# Editing a minibinder against a BrnT family toxin

The target is a bacterial BrnT family toxin.

Target sequence: MDFLKLSGFEWDEGNLKKILERIDPHIVEMAFLGEPWVALSQKFSKGEPRWFLINQVENRHVFVVFTIRGNKIRVVSARRMHSKEVKHYEKEFKKKEKTD

Starting binder: MEMDPTVAAIVNVFMAVYVARMAYRRHAHHHHHYDEEAEERLVRKVLKVAMETYEEVEELYKKGKINRKILRKKRRKMRRKVAKIIKKALKEA

The two are predicted to dock like this:
Amino acid sequence: MDFLKLSGFEWDEGNLKKILERIDPHIVEMAFLGEPWVALSQKFSKGEPRWFLINQVENRHVFVVFTIRGNKIRVVSARRMHSKEVKHYEKEFKKKEKTD
Amino acid sequence: MEMDPTVAAIVNVFMAVYVARMAYRRHAHHHHHYDEEAEERLVRKVLKVAMETYEEVEELYKKGKINRKILRKKRRKMRRKVAKIIKKALKEA
Repeated sequence: MDFLKLSGFEWDEGNLKKILERIDPHIVEMAFLGEPWVALSQKFSKGEPRWFLINQVENRHVFVVFTIRGNKIRVVSARRMHSKEVKHYEKEFKKKEKTD
Repeated sequence: MEMDPTVAAIVNVFMAVYVARMAYRRHAHHHHHYDEEAEERLVRKVLKVAMETYEEVEELYKKGKINRKILRKKRRKMRRKVAKIIKKALKEA
């Protein structure tokens, strides 16, 4: 990894249009700040590793699928989470965190 | 599915550098004075601190001693150091 070339996020025609249909890219970038929950996504990993990230931005939970290409984070998919998904996430992941 | 603390730490490195570059570029735009070498010096200082934290997390992960609470504590400490580095660099620029 070339540490001096770290430049944040990769946005191009391949991912930006799809993300804009669902959520402001600025909100997606903010989801990486703070204390995001990050885990490897076997479901979305096709030939390259992909992770999902969950965080709360402006009182709304955001779900992001991303990969790292070169020195940039590339967002593959992003959306707001439905209330049922948030309840499931809190039950499954926060419960394990507390008991561990 | 378990949290991936190593990738979480890598994300912290990316975001620390990203925040430092954004802070410098905002300052440079406001003052109409962009110095590429000054930005890169700032980035190198921030990166050194962020990488030290990443290495600590990776070592704890290898020993099975990392969890979300420890990761949060490490990130908070790293961010305080980075904030001081940025503040000092912008004051001198």

All structures and outcomes here are computed predictions, unconfirmed by experiment.

## Trial 1: M51F and R72E

The binder's M51, in helix 2, packs against target F3, while R72, in helix 3, forms a salt bridge with target E35. Would M51F with R72E be a step backward from the parent, the best design so far?

Result: Yes, predicted binding worsens greatly, and no reliable pose emerges. Glutamate may repel target E35, or the rigid ring may fit poorly. The starting design remains the parent.

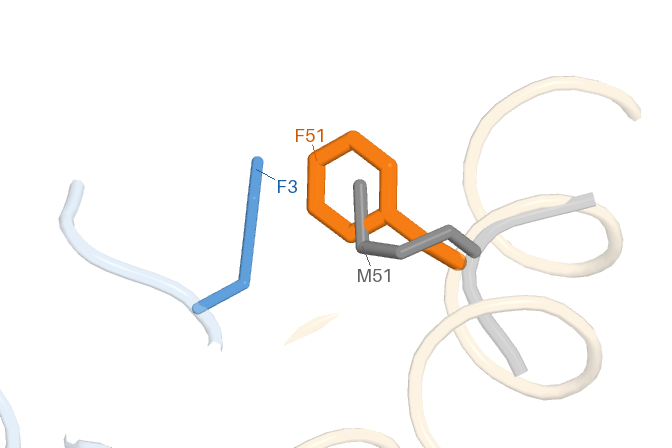
M51F near target F3, laid onto the parent's pose, with the old side chain gray, the new one orange and target residues blue. Dashes in these pictures mark polar contacts in a single prediction; the discussion ignores those that don't recur across predictions.

## Trial 2: M15N

The binder's M15, in helix 1, rests on target F9, F32 and L33. True or false: with M15N, the binder no longer binds as well as the parent.

Result: True, it is predicted to bind far less well and cannot be placed with confidence. A short, polar amide probably makes a poor cover for this hydrophobic patch.

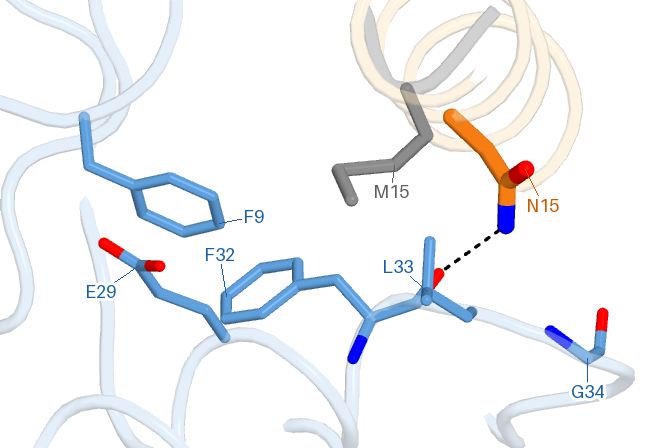
M15N with target F9, F32 and L33.

## Trial 3: V7T and F14I

In binder helix 1, V7 packs against target V38, W51 and F66, and F14 touches target M1, L6, I68, N71, K72 and I73. How do V7T and F14I look for binding?

Result: Promising: predicted binding improves, and both edits enter the parent. T7 keeps valine's contacts and adds a hydrogen bond to target W51, while I14 touches only target G8 and I73. Threonine offers a hydroxyl on a valine-like shape, which may help, but neither edit is tested alone.

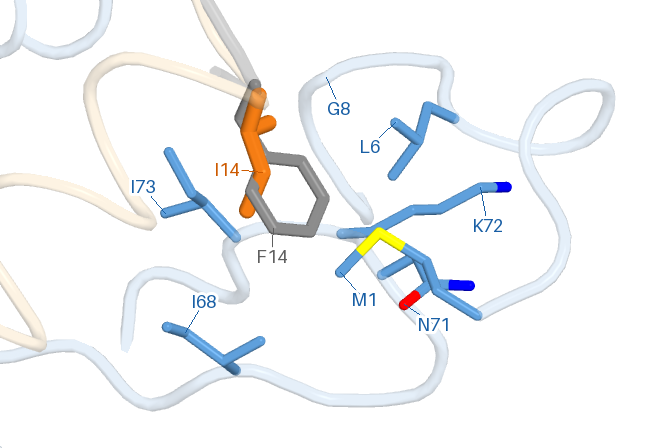
F14I with target L6, G8, I68 and I73.

## Trial 4: V13S, R21Y and L47M

The binder's V13 has no consistent target contact, R21 hydrogen-bonds to the backbone of target L4 and L6, and L47 packs against target F3. Would V13S, R21Y and L47M be a gain or a loss?

Result: A large predicted loss, with no dependable pose. Tyrosine may be unable to replace arginine's hydrogen bonds, and serine may weaken helix 1, but the effects cannot be separated.

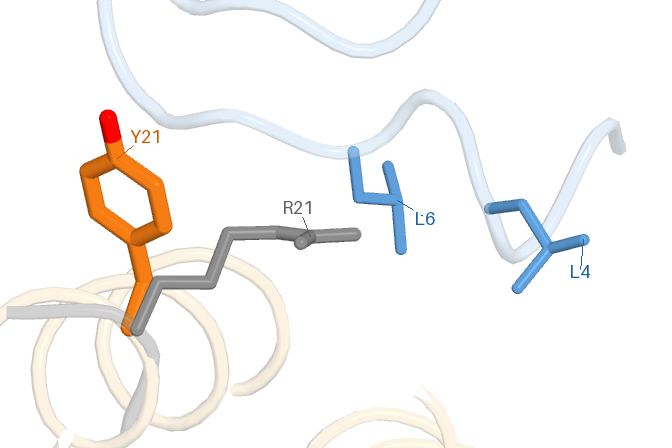
R21Y near target L4 and L6, laid onto the parent's pose.

## Trial 5: T7A and Y18R

The binder's T7 sits against target V38, W51 and F66. Further along helix 1, Y18 lies on target S7, G8 and F9 and hydrogen-bonds to target E29. Would T7A with Y18R be a step backward?

Result: Yes, modelled binding worsens. A7 touches only target W51 and loses the hydrogen bond to it. R18 forms a salt bridge with target E29 but packs only on F9. The new charge pair apparently cannot repay what the two positions give up.

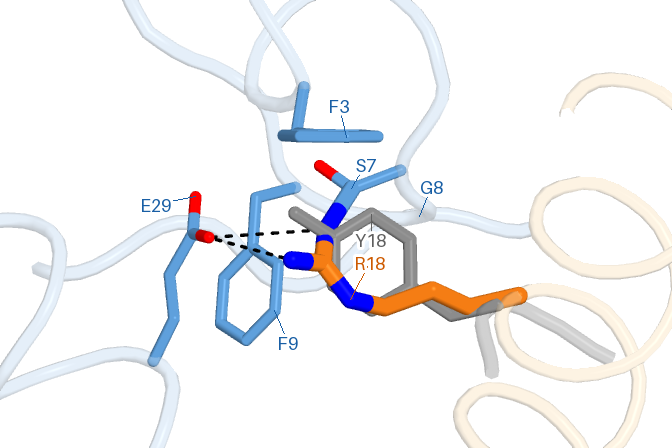
Y18R with target S7, G8, F9 and E29.

## Trial 6: I14V

The binder's I14 touches target G8 and I73. True or false: with I14V, the binder no longer binds as well as the parent.

Result: True, it is expected to bind far less well. V14 keeps the same partners, so local contacts do not explain it. Elsewhere, binder R75 gains a salt bridge with target E35, but binder M3 leaves target W37, and binder D4 loses its backbone hydrogen bond to target V38 and its packing on A39. Removing a methyl group may shift how the helix sits.

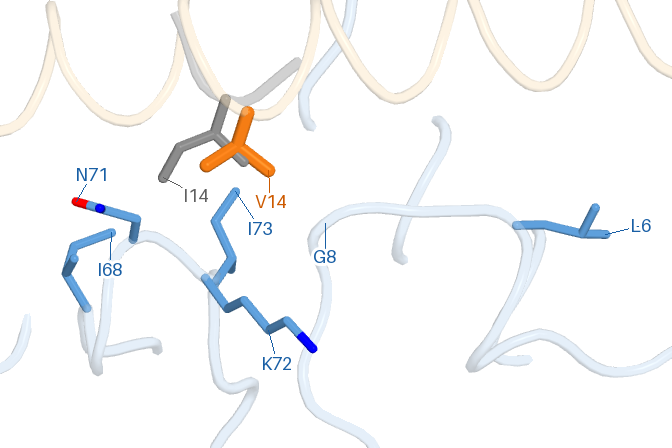
I14V with target G8, I68 and I73.

## Trial 7: V11F

The binder's V11, in helix 1, nestles against target F32 and F66. How does V11F look for binding?

Result: Poor; predicted binding deteriorates sharply. F11 keeps target F32 but trades F66 for I68 and I73. The binder's opening loop rearranges: its M1 gains a backbone hydrogen bond to target L40, while its D4 loses the one to target V38. The ring is probably too bulky for the original fit.

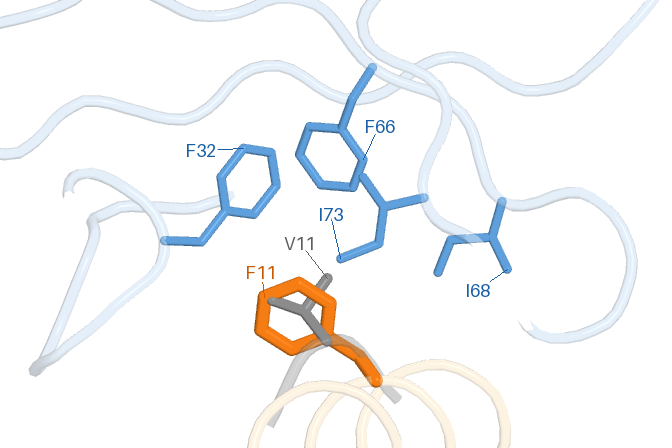
V11F with target F32, F66, I68 and I73.

## Trial 8: D4K and R68N

The binder's D4 pairs backbone to backbone with target V38, touches A39 and hydrogen-bonds to W51. In binder helix 3, R68 hydrogen-bonds to the backbone of target E35 and packs on W37 and E97. Would D4K with R68N be a gain or a loss?

Result: A heavy predicted loss, leaving the pose uncertain. Lysine's side chain cannot accept a hydrogen bond as aspartate's does, and asparagine lacks arginine's reach. Either could be responsible.

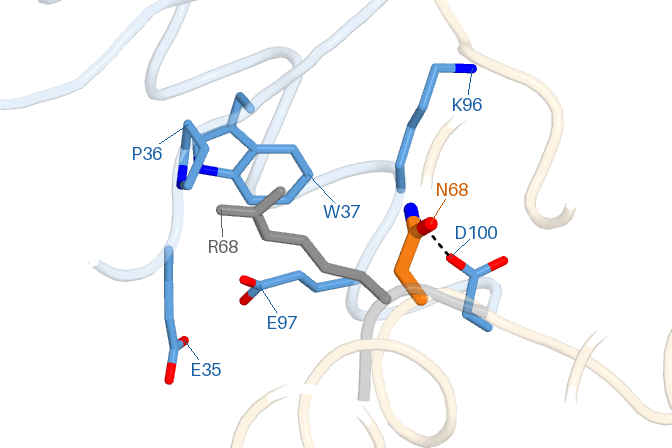
R68N with target E35, W37 and E97.

## Trial 9: I14L, L47F and R76E

The binder's I14 touches target G8 and I73, L47 meets target F3, and R76 forms a salt bridge with target E35. Would I14L, L47F and R76E be a step backward?

Result: Yes, a long one in the prediction. L14 and F47 reach further into the target's N-terminal segment, but binder T7 loses target F66 and binder V11 loses target F32. E76 also puts a negative charge beside target E35. Repulsion, displaced packing or both may outweigh the added contacts.

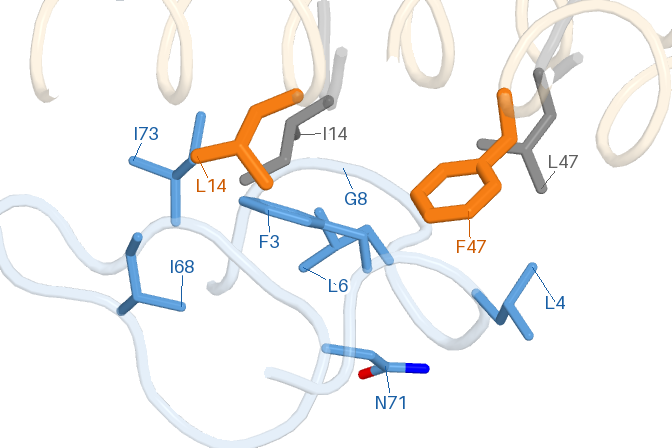
I14L and L47F with target F3, L4, L6 and I73.

## Trial 10: A8I, M15F and E40A

The binder's A8 packs against target V38, M15 covers target F9, F32 and L33, and E40 grazes target L4. True or false: with A8I, M15F and E40A, the binder no longer binds as well as the parent.

Result: True, computed binding is far weaker, with no trustworthy pose. Larger side chains at 8 and 15 may crowd helix 1 off the target, though no edit is isolated.

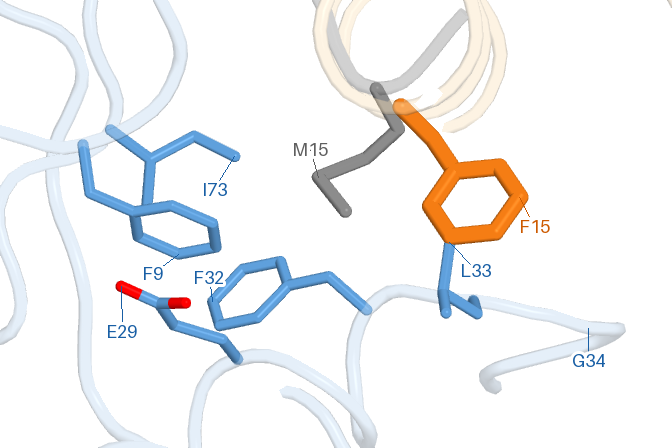
M15F near target F9, F32 and L33, laid onto the parent's pose.

## Trial 11: R75Y

The binder's R75, in helix 3, hydrogen-bonds to the backbone of target G34 and leans on E35. How does R75Y look for binding?

Result: Unremarkable, with predicted binding about unchanged, so the parent keeps R75. Y75 makes no lasting target contact, while binder M1 gains a backbone hydrogen bond to target K96. The arginine's contacts seem dispensable, or are offset by that gain.

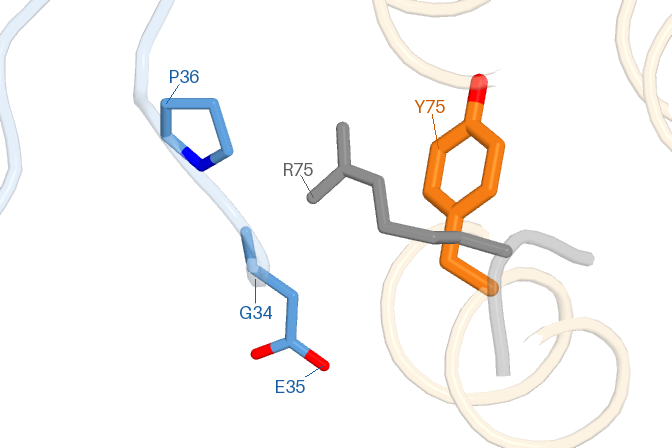
R75Y with target G34, E35 and P36.

## Trial 12: A8N and R75K

The binder's A8 sits against target V38, and R75 meets target G34 and E35. Would A8N with R75K be a gain or a loss?

Result: A large modelled loss, without a credible pose. Since position 75 tolerates even tyrosine, suspicion falls on A8N, which would press a larger, polar group against a hydrophobic valine.

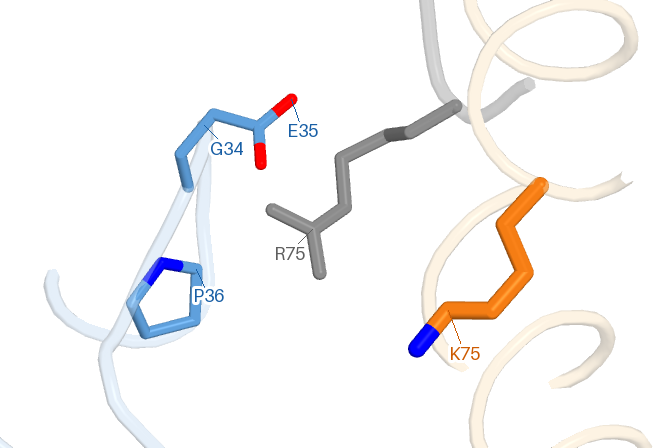
R75K with target G34, E35 and P36.

## Trial 13: M1A, E2M and E40K

The binder's M1 packs against target F52 and Y89, E2 brushes target W37 through L40 and K96, and E40 just reaches target L4. Would M1A, E2M and E40K be a step backward?

Result: Yes, predicted binding worsens severely, and no pose is convincing. Alanine is probably too short to reach those aromatic rings, but the other edits may contribute.

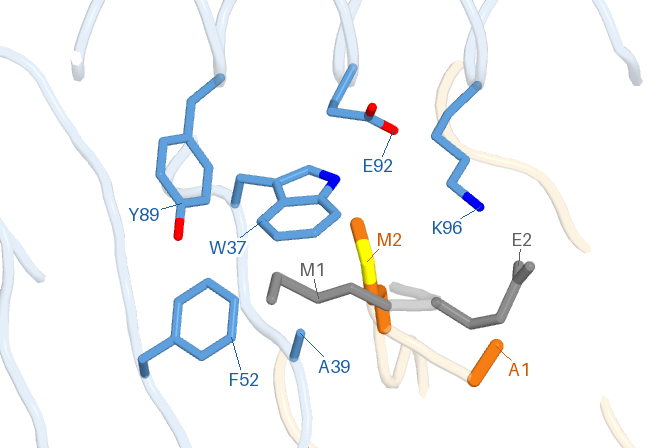
M1A and E2M near target F52, Y89 and K96, laid onto the parent's pose.

## Trial 14: E2M

The binder's E2, in the opening loop, only skims the target's V38 strand and K96. True or false: with E2M alone, the binder no longer binds as well as the parent.

Result: True, it is predicted to bind less well. M2 no longer brushes target W37 or K96. Binder M3 gains packing on target V38, but binder D4 loses its backbone bond there and binder T7 loses contact with it. Glutamate may help position the loop. The drop is milder than in trial 13, suggesting that M1A or E40K adds a cost.

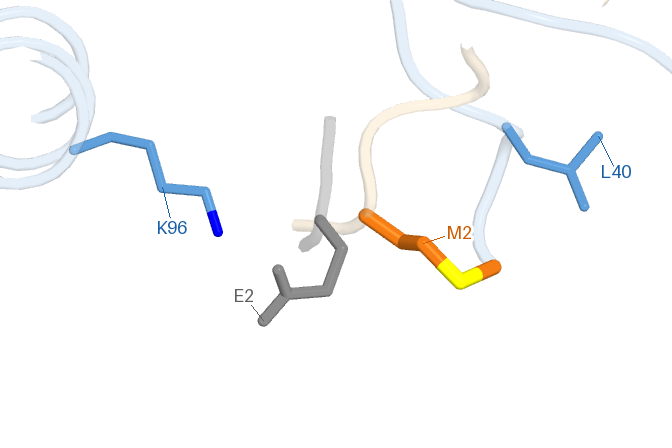
E2M with target L40 and K96.

## Trial 15: R72N

The binder's R72 packs on target E35 and forms salt bridges with target E35 and E97. How does R72N look for binding?

Result: Promising: predicted binding improves, and N72 joins the parent. It still touches target E35, but the salt bridges are gone. The contacts do not explain the gain, though they suggest these charge pairs are not essential.

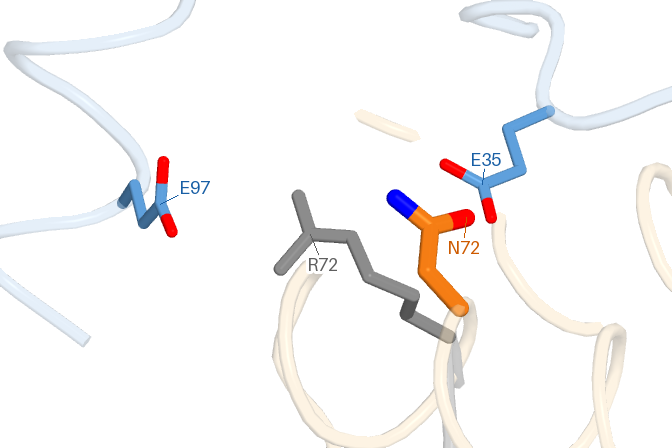
R72N with target E35 and E97.

## Trial 16: P5Y, L47A and N72R

In this parent, binder P5, at the start of helix 1, and L47 make no regular target contact, while N72 touches target E35. Would P5Y, L47A and N72R be a gain or a loss?

Result: A predicted gain, and all three edits are kept. Y5 hydrogen-bonds to target E97, A47 stays clear of the target, and R72 restores the salt bridge with target E35. Binder M3 adds packing on target V38, while binder R75 loses its packing on target E35 and binder R79 its bond to target G34. Tyrosine's reach is a plausible contributor, but no edit earns the credit alone.

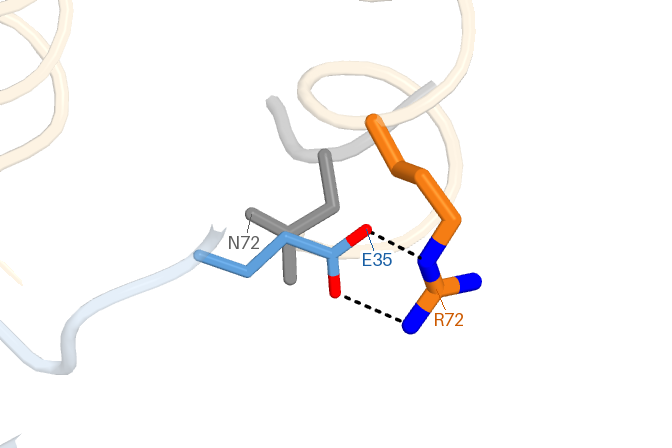
N72R with target E35.

## What the predictions favor

The design from trial 16 is the overall best, with a confidently modelled interface and far better predicted binding than the start. It carries P5Y, V7T, F14I and L47A, with position 72 back to arginine.

Final binder: MEMDYTTAAIVNVIMAVYVARMAYRRHAHHHHHYDEEAEERLVRKVAKVAMETYEEVEELYKKGKINRKILRKKRRKMRRKVAKIIKKALKEA

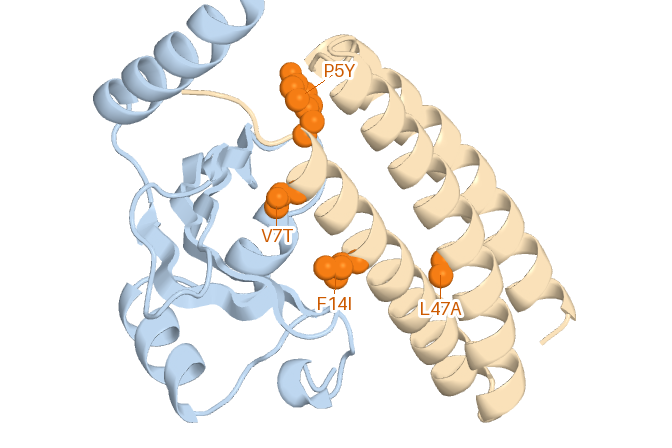
The final complex, with the target pale blue, the binder pale orange and side chains that differ from the start as orange spheres.

The predictions favor a closely fitted helix 1 on the target's hydrophobic surface. That means a small binder residue at 8 against target V38, valine at 11 against target F32 and F66, isoleucine at 14 against target I73, and methionine at 15 over target F9, F32 and L33. Alongside these, the best design uses side chains that hydrogen-bond: binder T7 to target W51, Y18 to target E29 and Y5 to target E97.

They also favor preserving the binder's opening loop, with M1 on target F52 and Y89, glutamate at 2, and D4 paired with target V38. Binder helix 3 meets the target's G34–E35 loop and looks more forgiving at 72 and 75.

The edits to avoid are an aromatic ring at binder position 11, a polar amide at 15 and shortening I14 to valine. On evidence from combined edits only, the predictions also disfavor enlarging binder A8, replacing binder D4 and R68, and placing negative charge beside target E35.